A phenylalanine near the start of a helix is the landmark of this site, with a cluster of binder side chains gathered around its ring. The target is DNA-directed RNA polymerase subunit K from a Candidatus Aenigmatarchaeota archaeon, and the binder is a 92-residue minibinder. All structures and outcomes here come from computation, with no assay behind them.

Target: MNWPNDKLTRFEAARLIGARSLQVSLGAPVLAKTTETTSFEIAKAEFRNGLMPMTIKRKMPNGQHTVVNLGKAIENWVQEKGEEI

Starting binder: SEEEKARAAILALLRYMENGGEPEPEEEVEEKLKNYKNQTEIYFHDLTKNPEFIRNAIKIAEKIIKEFPKDELIQQVLKFMVKEMKIVLAEQ

Structure prediction before any mutation:
Amino acid sequence: MNWPNDKLTRFEAARLIGARSLQVSLGAPVLAKTTETTSFEIAKAEFRNGLMPMTIKRKMPNGQHTVVNLGKAIENWVQEKGEEI
Amino acid sequence: SEEEKARAAILALLRYMENGGEPEPEEEVEEKLKNYKNQTEIYFHDLTKNPEFIRNAIKIAEKIIKEFPKDELIQQVLKFMVKEMKIVLAEQ
């Protein structure tokens, strides 16, 4: 099964938003310009704007990692799934 | 502290989803959270499309939601994650 490096599944998007929410709640610098005050809403704003400050690596079945093009993956996610975030 | 315990619980779920349930080295809660705050690499395991792995992640998240009913971050984030994971299962 192929895992294109320019797409995220819903499971992966939820994980990413959850991970960033925790980081922001612990005091990580906020990267999105937003009026939101909760860590969860801030992380969602960062996701929507493609501003997440992390490298995403997938472990493939053959044991190798591929790097996700997060900016493109978020664009494709939004086009395919709409405003569900 | 109670807040620290709640954050550690969130981290435990995220680590499970990252490493497939492998045991982690013992580490002080404060240090684990400090390290995660600064973590710049996020790993997606090859099991992220496996329905049984996703069902397990839901069970873990629901247990944490029940354990910390007054923690707003847990209630917001983990309920969101459970909702999304259930949609993934329904789409399969």
């Amino acid at each position: 099964m192929n895992w294109p490096n320019d797409k995220l599944t819903r499971f992966e998007a939820a994980r990413l938003i959850g991970a960033r929410s925790l980081q922001v709640s612990l005091g990580a610098p906020v990267l999105a310009k937003t009026t939101e005050t909760t860590s969860f809403e801030i992380a969602k704003a960062e996701f929507r704007n493609g501003l997440m400050p992390m490298t995403i690596k997938r472990k493939m079945p053959n044991g190798q990692h591929t790097v996700v093009n997060l900016g493109k993956a978020i664009e494709n996610w939004v086009q395919e799934k709409g405003e569900e975030i | 502290s109670e807040e620290e315990k709640a954050r550690a619980a969130i981290l435990a779920l995220l680590r499970y989803m990252e490493n497939g349930g492998e045991p982690e080295p013992e580490e002080e809660v404060e240090e684990k959270l400090k390290n995660y705050k600064n973590q710049t690499e996020i790993y997606f395991h090859d099991l992220t499309k496996n329905p049984e792995f996703i069902r397990n992640a839901i069970k873990i998240a629901e247990k944490i939601i029940k354990e910390f009913p007054k923690d707003e971050l847990i209630q917001q984030v983990l309920k969101f994650m459970v909702k999304e994971m259930k949609i993934v299962l329904a789409e399969q």

That phenylalanine is the target's F11. The binder wraps the target helix running from R10 to L26, and binder residues 40 to 44 pair with the target strand around T55 and K57. Mutations are always in the binder, and each mutant is built on and compared with the reference, the best design so far.

## Mutant 1: I10V

I10V is predicted to be neutral for binding. Valine is a carbon shorter than isoleucine but still reaches target L22 from the binder's first helix, so the extra carbon seems dispensable. The starting design remains the reference.

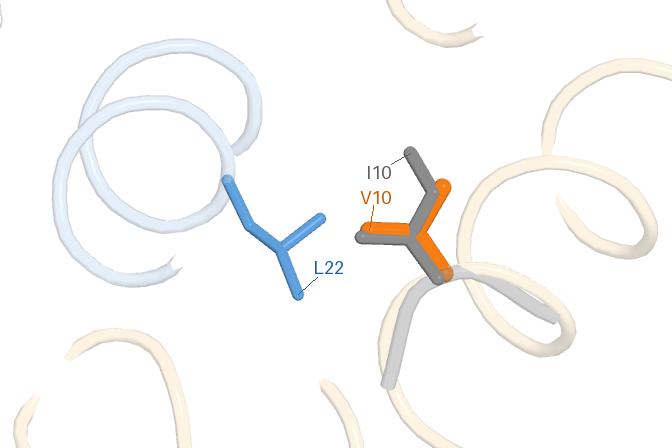
I10V beside target L22, with the old side chain gray, the new one orange and target residues blue. Here and below, any dashes link polar atoms that lie close in one sampled model; the text follows the consensus of the predictions, so the two can differ.

## Mutant 2: I42L

Relative to the reference, I42L is expected to bind about the same. Leucine keeps the contact with target M54 and adds one with I56. The hydrogen bonds to target T55 and K57 come from the backbone and survive the swap. The mutation is not kept.

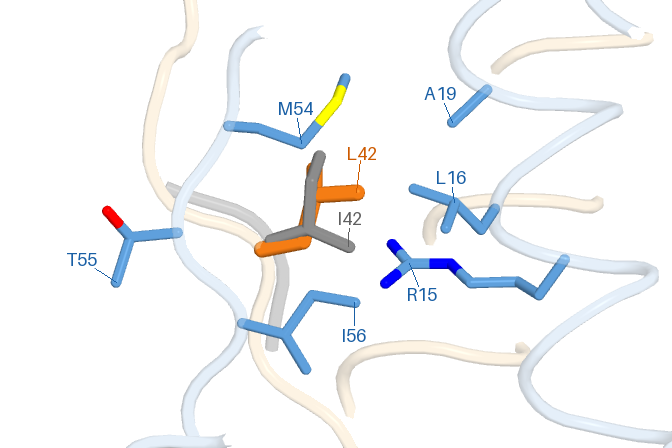
I42L with target M54, T55 and I56.

## Mutant 3: F80G+E84F+E91D

Given F80G+E84F+E91D, the model would expect unaltered binding. Glycine gives up the fourth helix's ring contacts with target A14, I17, F40 and I85, and position 84 loses its salt bridge to target R10. The new F84 lies against target R10, A14 and I85, which may compensate in part. D91 has no lasting contact. None is carried forward.

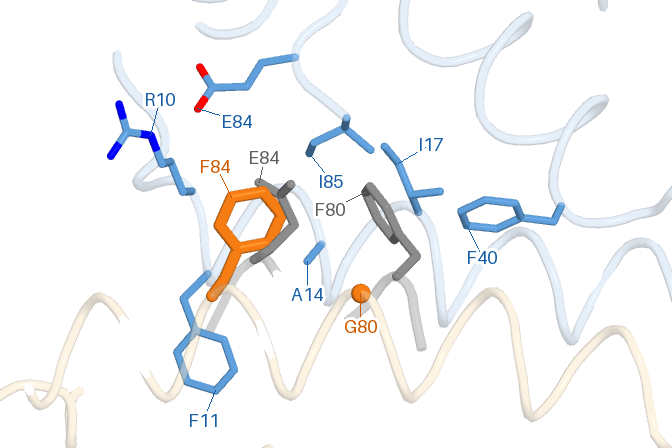
E84F and F80G near target R10, A14, I17, F40 and I85.

## Mutant 4: K37E

K37E comes out neutral for predicted binding. Glutamate lies along target L26, G27 and A28 as lysine does, and adds a hydrogen bond to the A28 backbone. These neighbors are uncharged, which may be why reversing the charge matters so little.

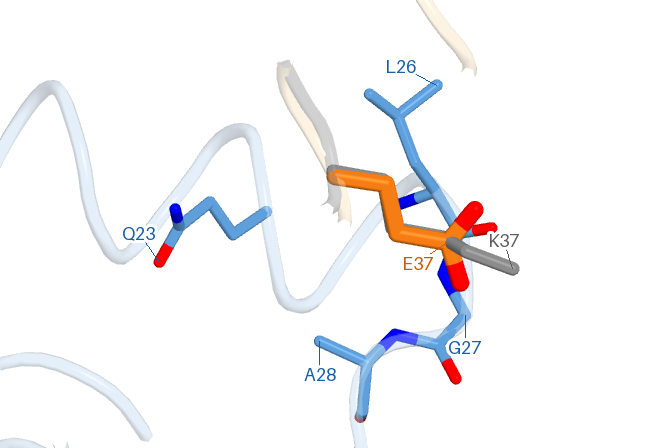
K37E beside target L26, G27 and A28.

## Mutant 5: D46S

D46S is predicted to bind about as well as the reference. In this binder loop, serine keeps aspartate's contact with target P61 and also touches W3. The aspartate has no salt bridge to the target to lose, so its charge looks optional.

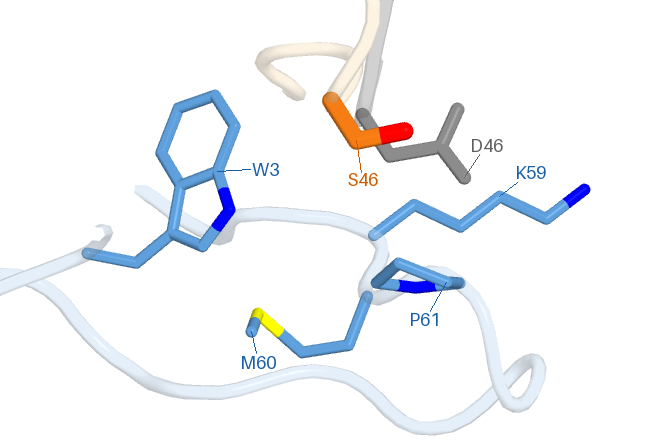
D46S with target W3 and P61.

## Mutant 6: E91D

With E91D alone, the model expects no change in binding. Glutamate near the binder's C-terminus only grazes target R10, and the shorter aspartate makes no lasting contact. There is apparently little to lose.

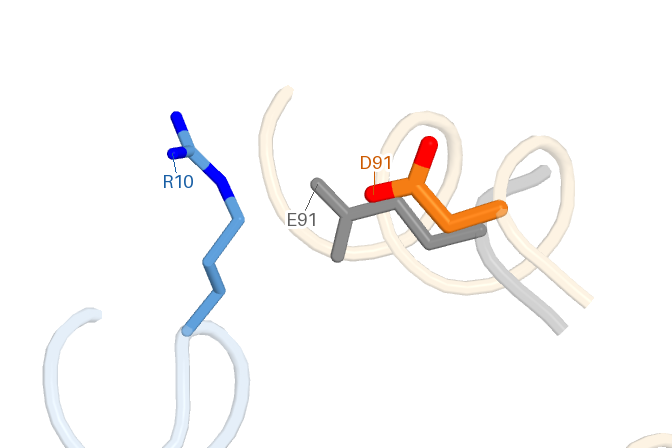
E91D near target R10.

## Mutant 7: L14E

L14E is neutral for modelled binding. Leucine covers target G18, A19 and L22. Glutamate stays against A19, hydrogen-bonds to its backbone and forms a salt bridge with target R15. Putting a charge into a hydrophobic contact is usually costly, but here the polar partners plausibly repay it.

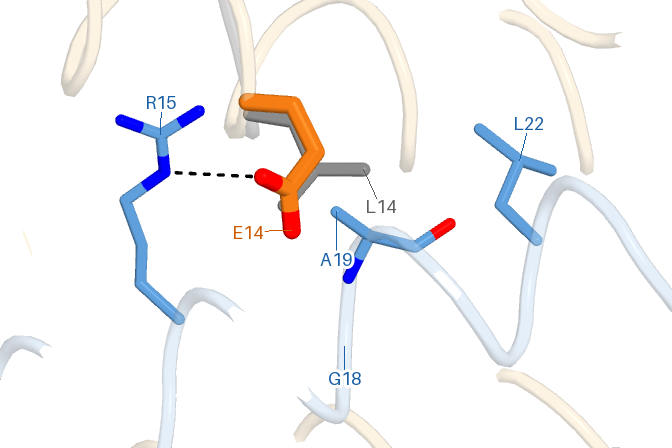
L14E among target R15, G18, A19 and L22.

## Mutant 8: T40N+F80M+E84T

Compared with the reference, T40N+F80M+E84T is expected to bind much the same. Asparagine preserves the backbone pairing with target T55, and flexible methionine reaches the same hydrophobic patch as F80. Threonine touches target R10 and A14 without a salt bridge. As in mutant 3, that bridge appears expendable, at least alongside other changes.

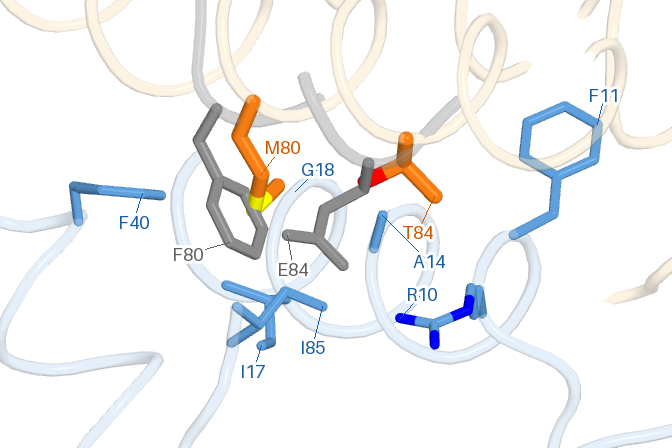
F80M and E84T with target R10, A14, I17, F40 and I85.

## Mutant 9: T48E

Given T48E, the model would expect improved binding. Threonine in this loop touches only target F11. The longer glutamate keeps that contact, extends to target T9 and hydrogen-bonds with it. It also comes close to target E12, a like charge, so the likely reading is that the T9 interaction outweighs the repulsion. This mutant becomes the reference.

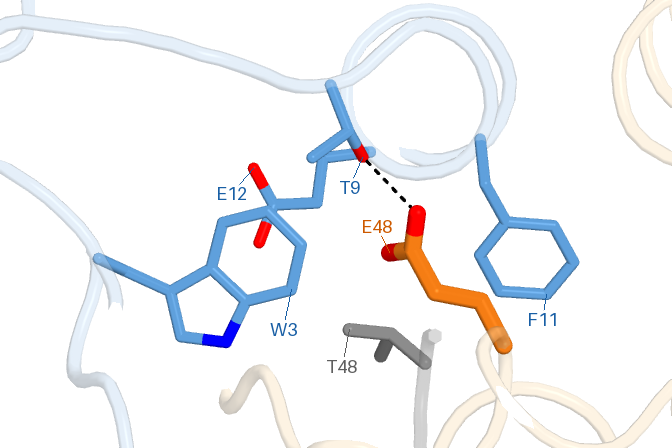
T48E with target T9, F11 and E12.

## Mutant 10: E41S+L73F+F80L

E41S+L73F+F80L is predicted to be unfavorable for binding. Serine loses the salt bridge to target K57, and L80 keeps target I17, F40 and I85 but misses A14. F73 presses against target S21, L22 and S25, which leucine only brushes, while binder I10 loses its contact with L22. The missing bridge or crowding by the new ring could be responsible, but neither is tested alone. The reference stays.

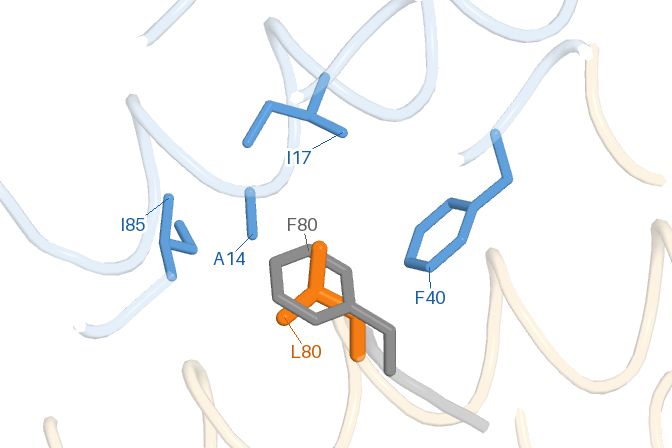
F80L with target A14, I17, F40 and I85.

## Mutant 11: R7K

Relative to the reference, R7K is predicted to bind about the same. Both long side chains lie across target L22, S25 and L26, and lysine still hydrogen-bonds to S25, now through that residue's backbone. A long hydrocarbon stem with a donor at its tip seems sufficient.

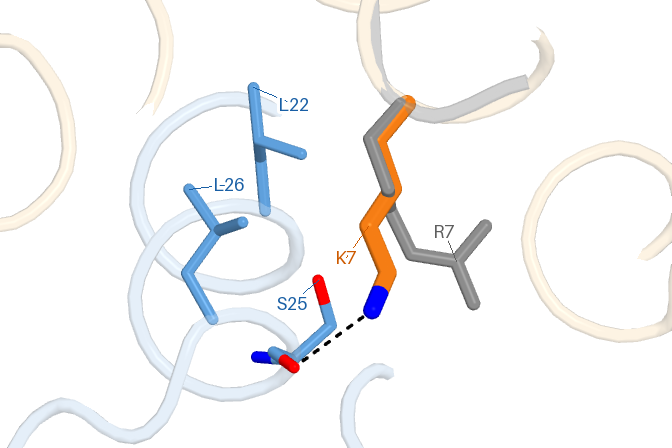
R7K against target L22, S25 and L26.

## Mutant 12: K37R

For K37R, the model expects binding to be unaltered. Arginine covers the same target L26, G27 and A28. Lysine, glutamate and arginine all fare alike here, which suggests that the stem matters more than the charge at its end.

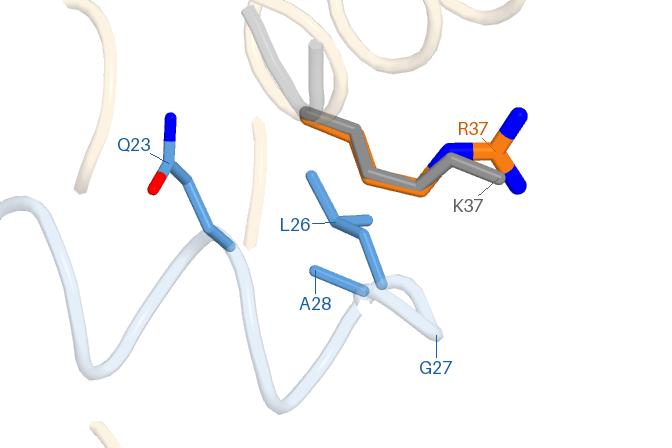
K37R beside target L26, G27 and A28.

## Mutant 13: I10Y+L33Y+E48R

I10Y+L33Y+E48R is strongly unfavorable for predicted binding. Arginine touches target W3 and T9 but loses both the T9 hydrogen bond and the F11 contact, though its charge should suit nearby target E12. Y33 keeps target L26. Y10 keeps target L22 and hydrogen-bonds to the G18 backbone, while binder R7 loses its hold on target S25 and L26. Both regions are disturbed, so no single mutation can be blamed. All are discarded.

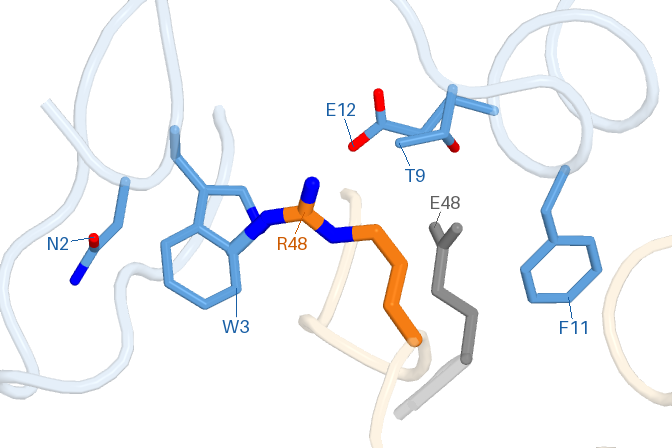
E48R near target W3, T9, F11 and E12.

## Mutant 14: E48Y+F53Q+L73A

E48Y+F53Q+L73A is predicted to bind worse than the reference. Tyrosine contacts target W3, T9 and F11 without hydrogen-bonding to T9. Q53 lets go of target F11, and A73 only skims target S39. Losing the T9 bond is a feature shared with mutant 13 and a reasonable suspect, though the accompanying mutations leave that unproven. The reference keeps E48.

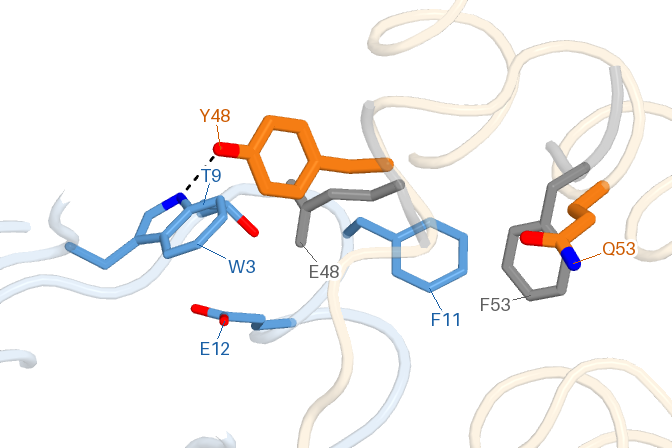
E48Y and F53Q around target W3, T9 and F11.

## Mutant 15: F53Y

Given F53Y, the model would expect the same binding. Tyrosine in the third helix loses phenylalanine's contact with target F11, but neighboring binder I54 picks it up. The two positions may be able to cover for each other.

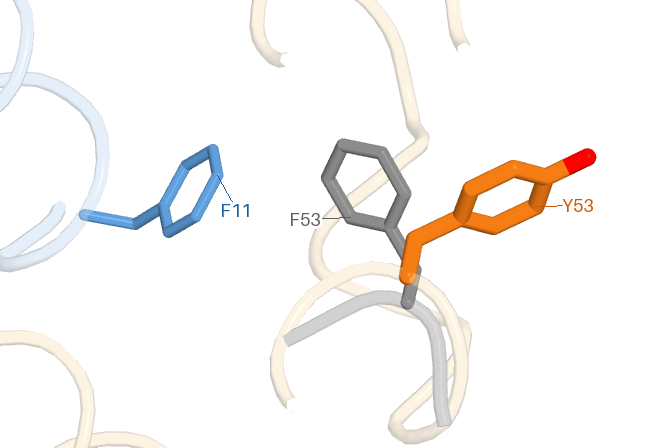
F53Y near target F11.

## Mutant 16: Y36L+Q76T+M81A

Y36L+Q76T+M81A is predicted to be neutral. Leucine gives up tyrosine's side-chain contacts with target A19 and Q23, but retains L22 and the backbone hydrogen bond with Q23. T76 still meets target F40, and M81 is only marginally engaged in this reference. The smaller side chains seem to preserve enough of the interface.

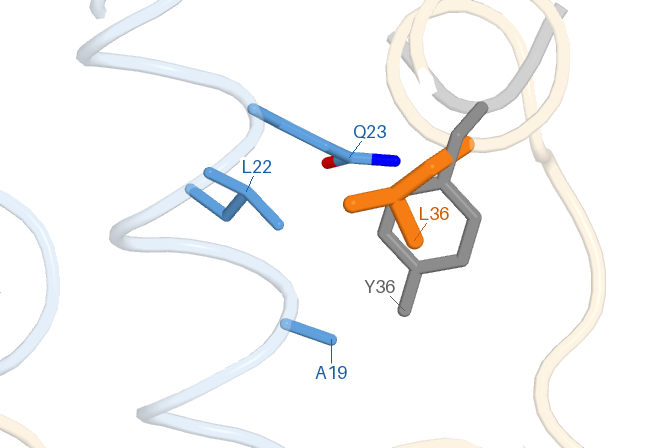
Y36L with target A19, L22 and Q23.

## Mutant 17: I42Y+H45E+L73I

Against the reference, I42Y+H45E+L73I is expected to bind about the same. Tyrosine keeps the strand pairing and the contacts with target M54 and I56, then adds A19 and a hydrogen bond to Q23. E45 touches target K59 as histidine does, and I73 stays peripheral. The contacts do not explain why these additions bring no predicted gain.

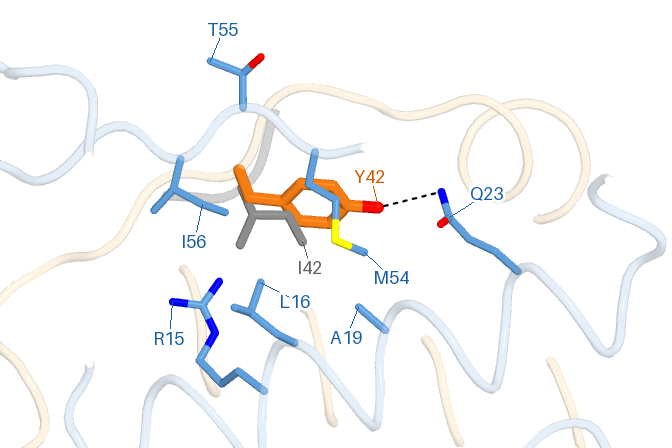
I42Y with target A19, Q23, M54 and I56.

## Mutant 18: E18Q

With E18Q, the model expects unaltered binding. Glutamine stays against target R15 and replaces the salt bridge with a hydrogen bond, so a neutral polar partner appears adequate for this arginine.

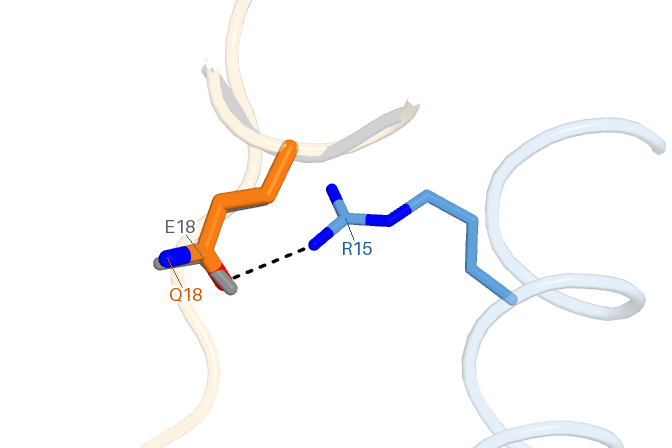
E18Q beside target R15.

## Mutant 19: A8I+I42L+M85F

A8I+I42L+M85F is predicted to be favorable for binding. Methionine at 85 touches only target F11, whereas phenylalanine spans F11, A14 and R15. L42 trades target I56 for A19 and keeps the strand pairing, and position 8 has no lasting target contact before or after.

Since I42L alone is neutral in the starting design, the broader coverage by F85 is the most plausible source of the gain. It is never isolated, however, and I8 could act through the binder's own fold. All three mutations are kept.

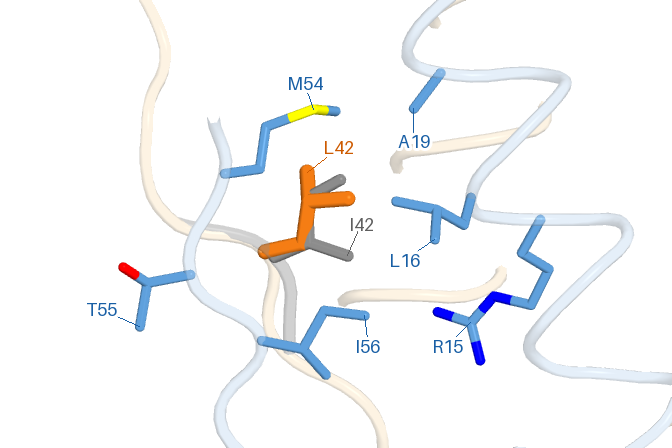
I42L with target A19, M54, T55 and I56.

## What the target wants

The best design overall is mutant 19, which carries A8I+I42L+T48E+M85F and is predicted to bind far better than the start, with a confidently modelled interface.

Final binder: SEEEKARIAILALLRYMENGGEPEPEEEVEEKLKNYKNQTELYFHDLEKNPEFIRNAIKIAEKIIKEFPKDELIQQVLKFMVKEFKIVLAEQ

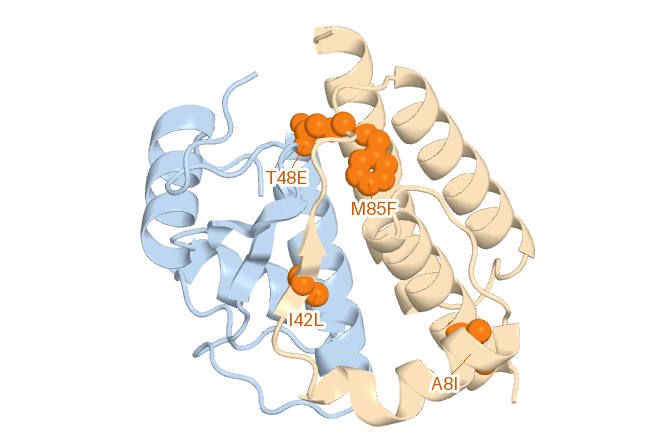
The final complex, with the target pale blue, the binder pale orange and side chains that differ from the start as orange spheres.

The predictions favor building around target F11. Glutamate at binder position 48 touches that ring while hydrogen-bonding to target T9, and it is the only mutation that improves predicted binding by itself. Binder F53, I54, F85 and V88 supply the hydrophobic surroundings, with the aromatic at 85 also reaching target A14 and R15.

The other modelled anchor is the backbone pairing of binder residues 40 to 44 with target T55, K57 and K59. Position 42 accepts isoleucine, leucine or, in combination, tyrosine. Binder F44 lies against target E12, R15 and I56, but is never mutated.

Along the rest of the site, the predictions are compatible with moderate hydrophobic side chains at binder positions 10, 11 and 33 over target L22 and L26, long side chains at 7 and 37, and a hydrogen-bonding partner for target R15 at 18. Binder F80 covers target I17 and F40, though that position tolerates considerable change.

The combinations to avoid are those that replace E48, or that remove E41's salt bridge to target K57 while enlarging position 73 and shrinking 80. Tyrosines at 10 and 33 also deserve caution. Each of these warnings rests on a multiple mutant, so it applies more firmly to the combination than to any one residue.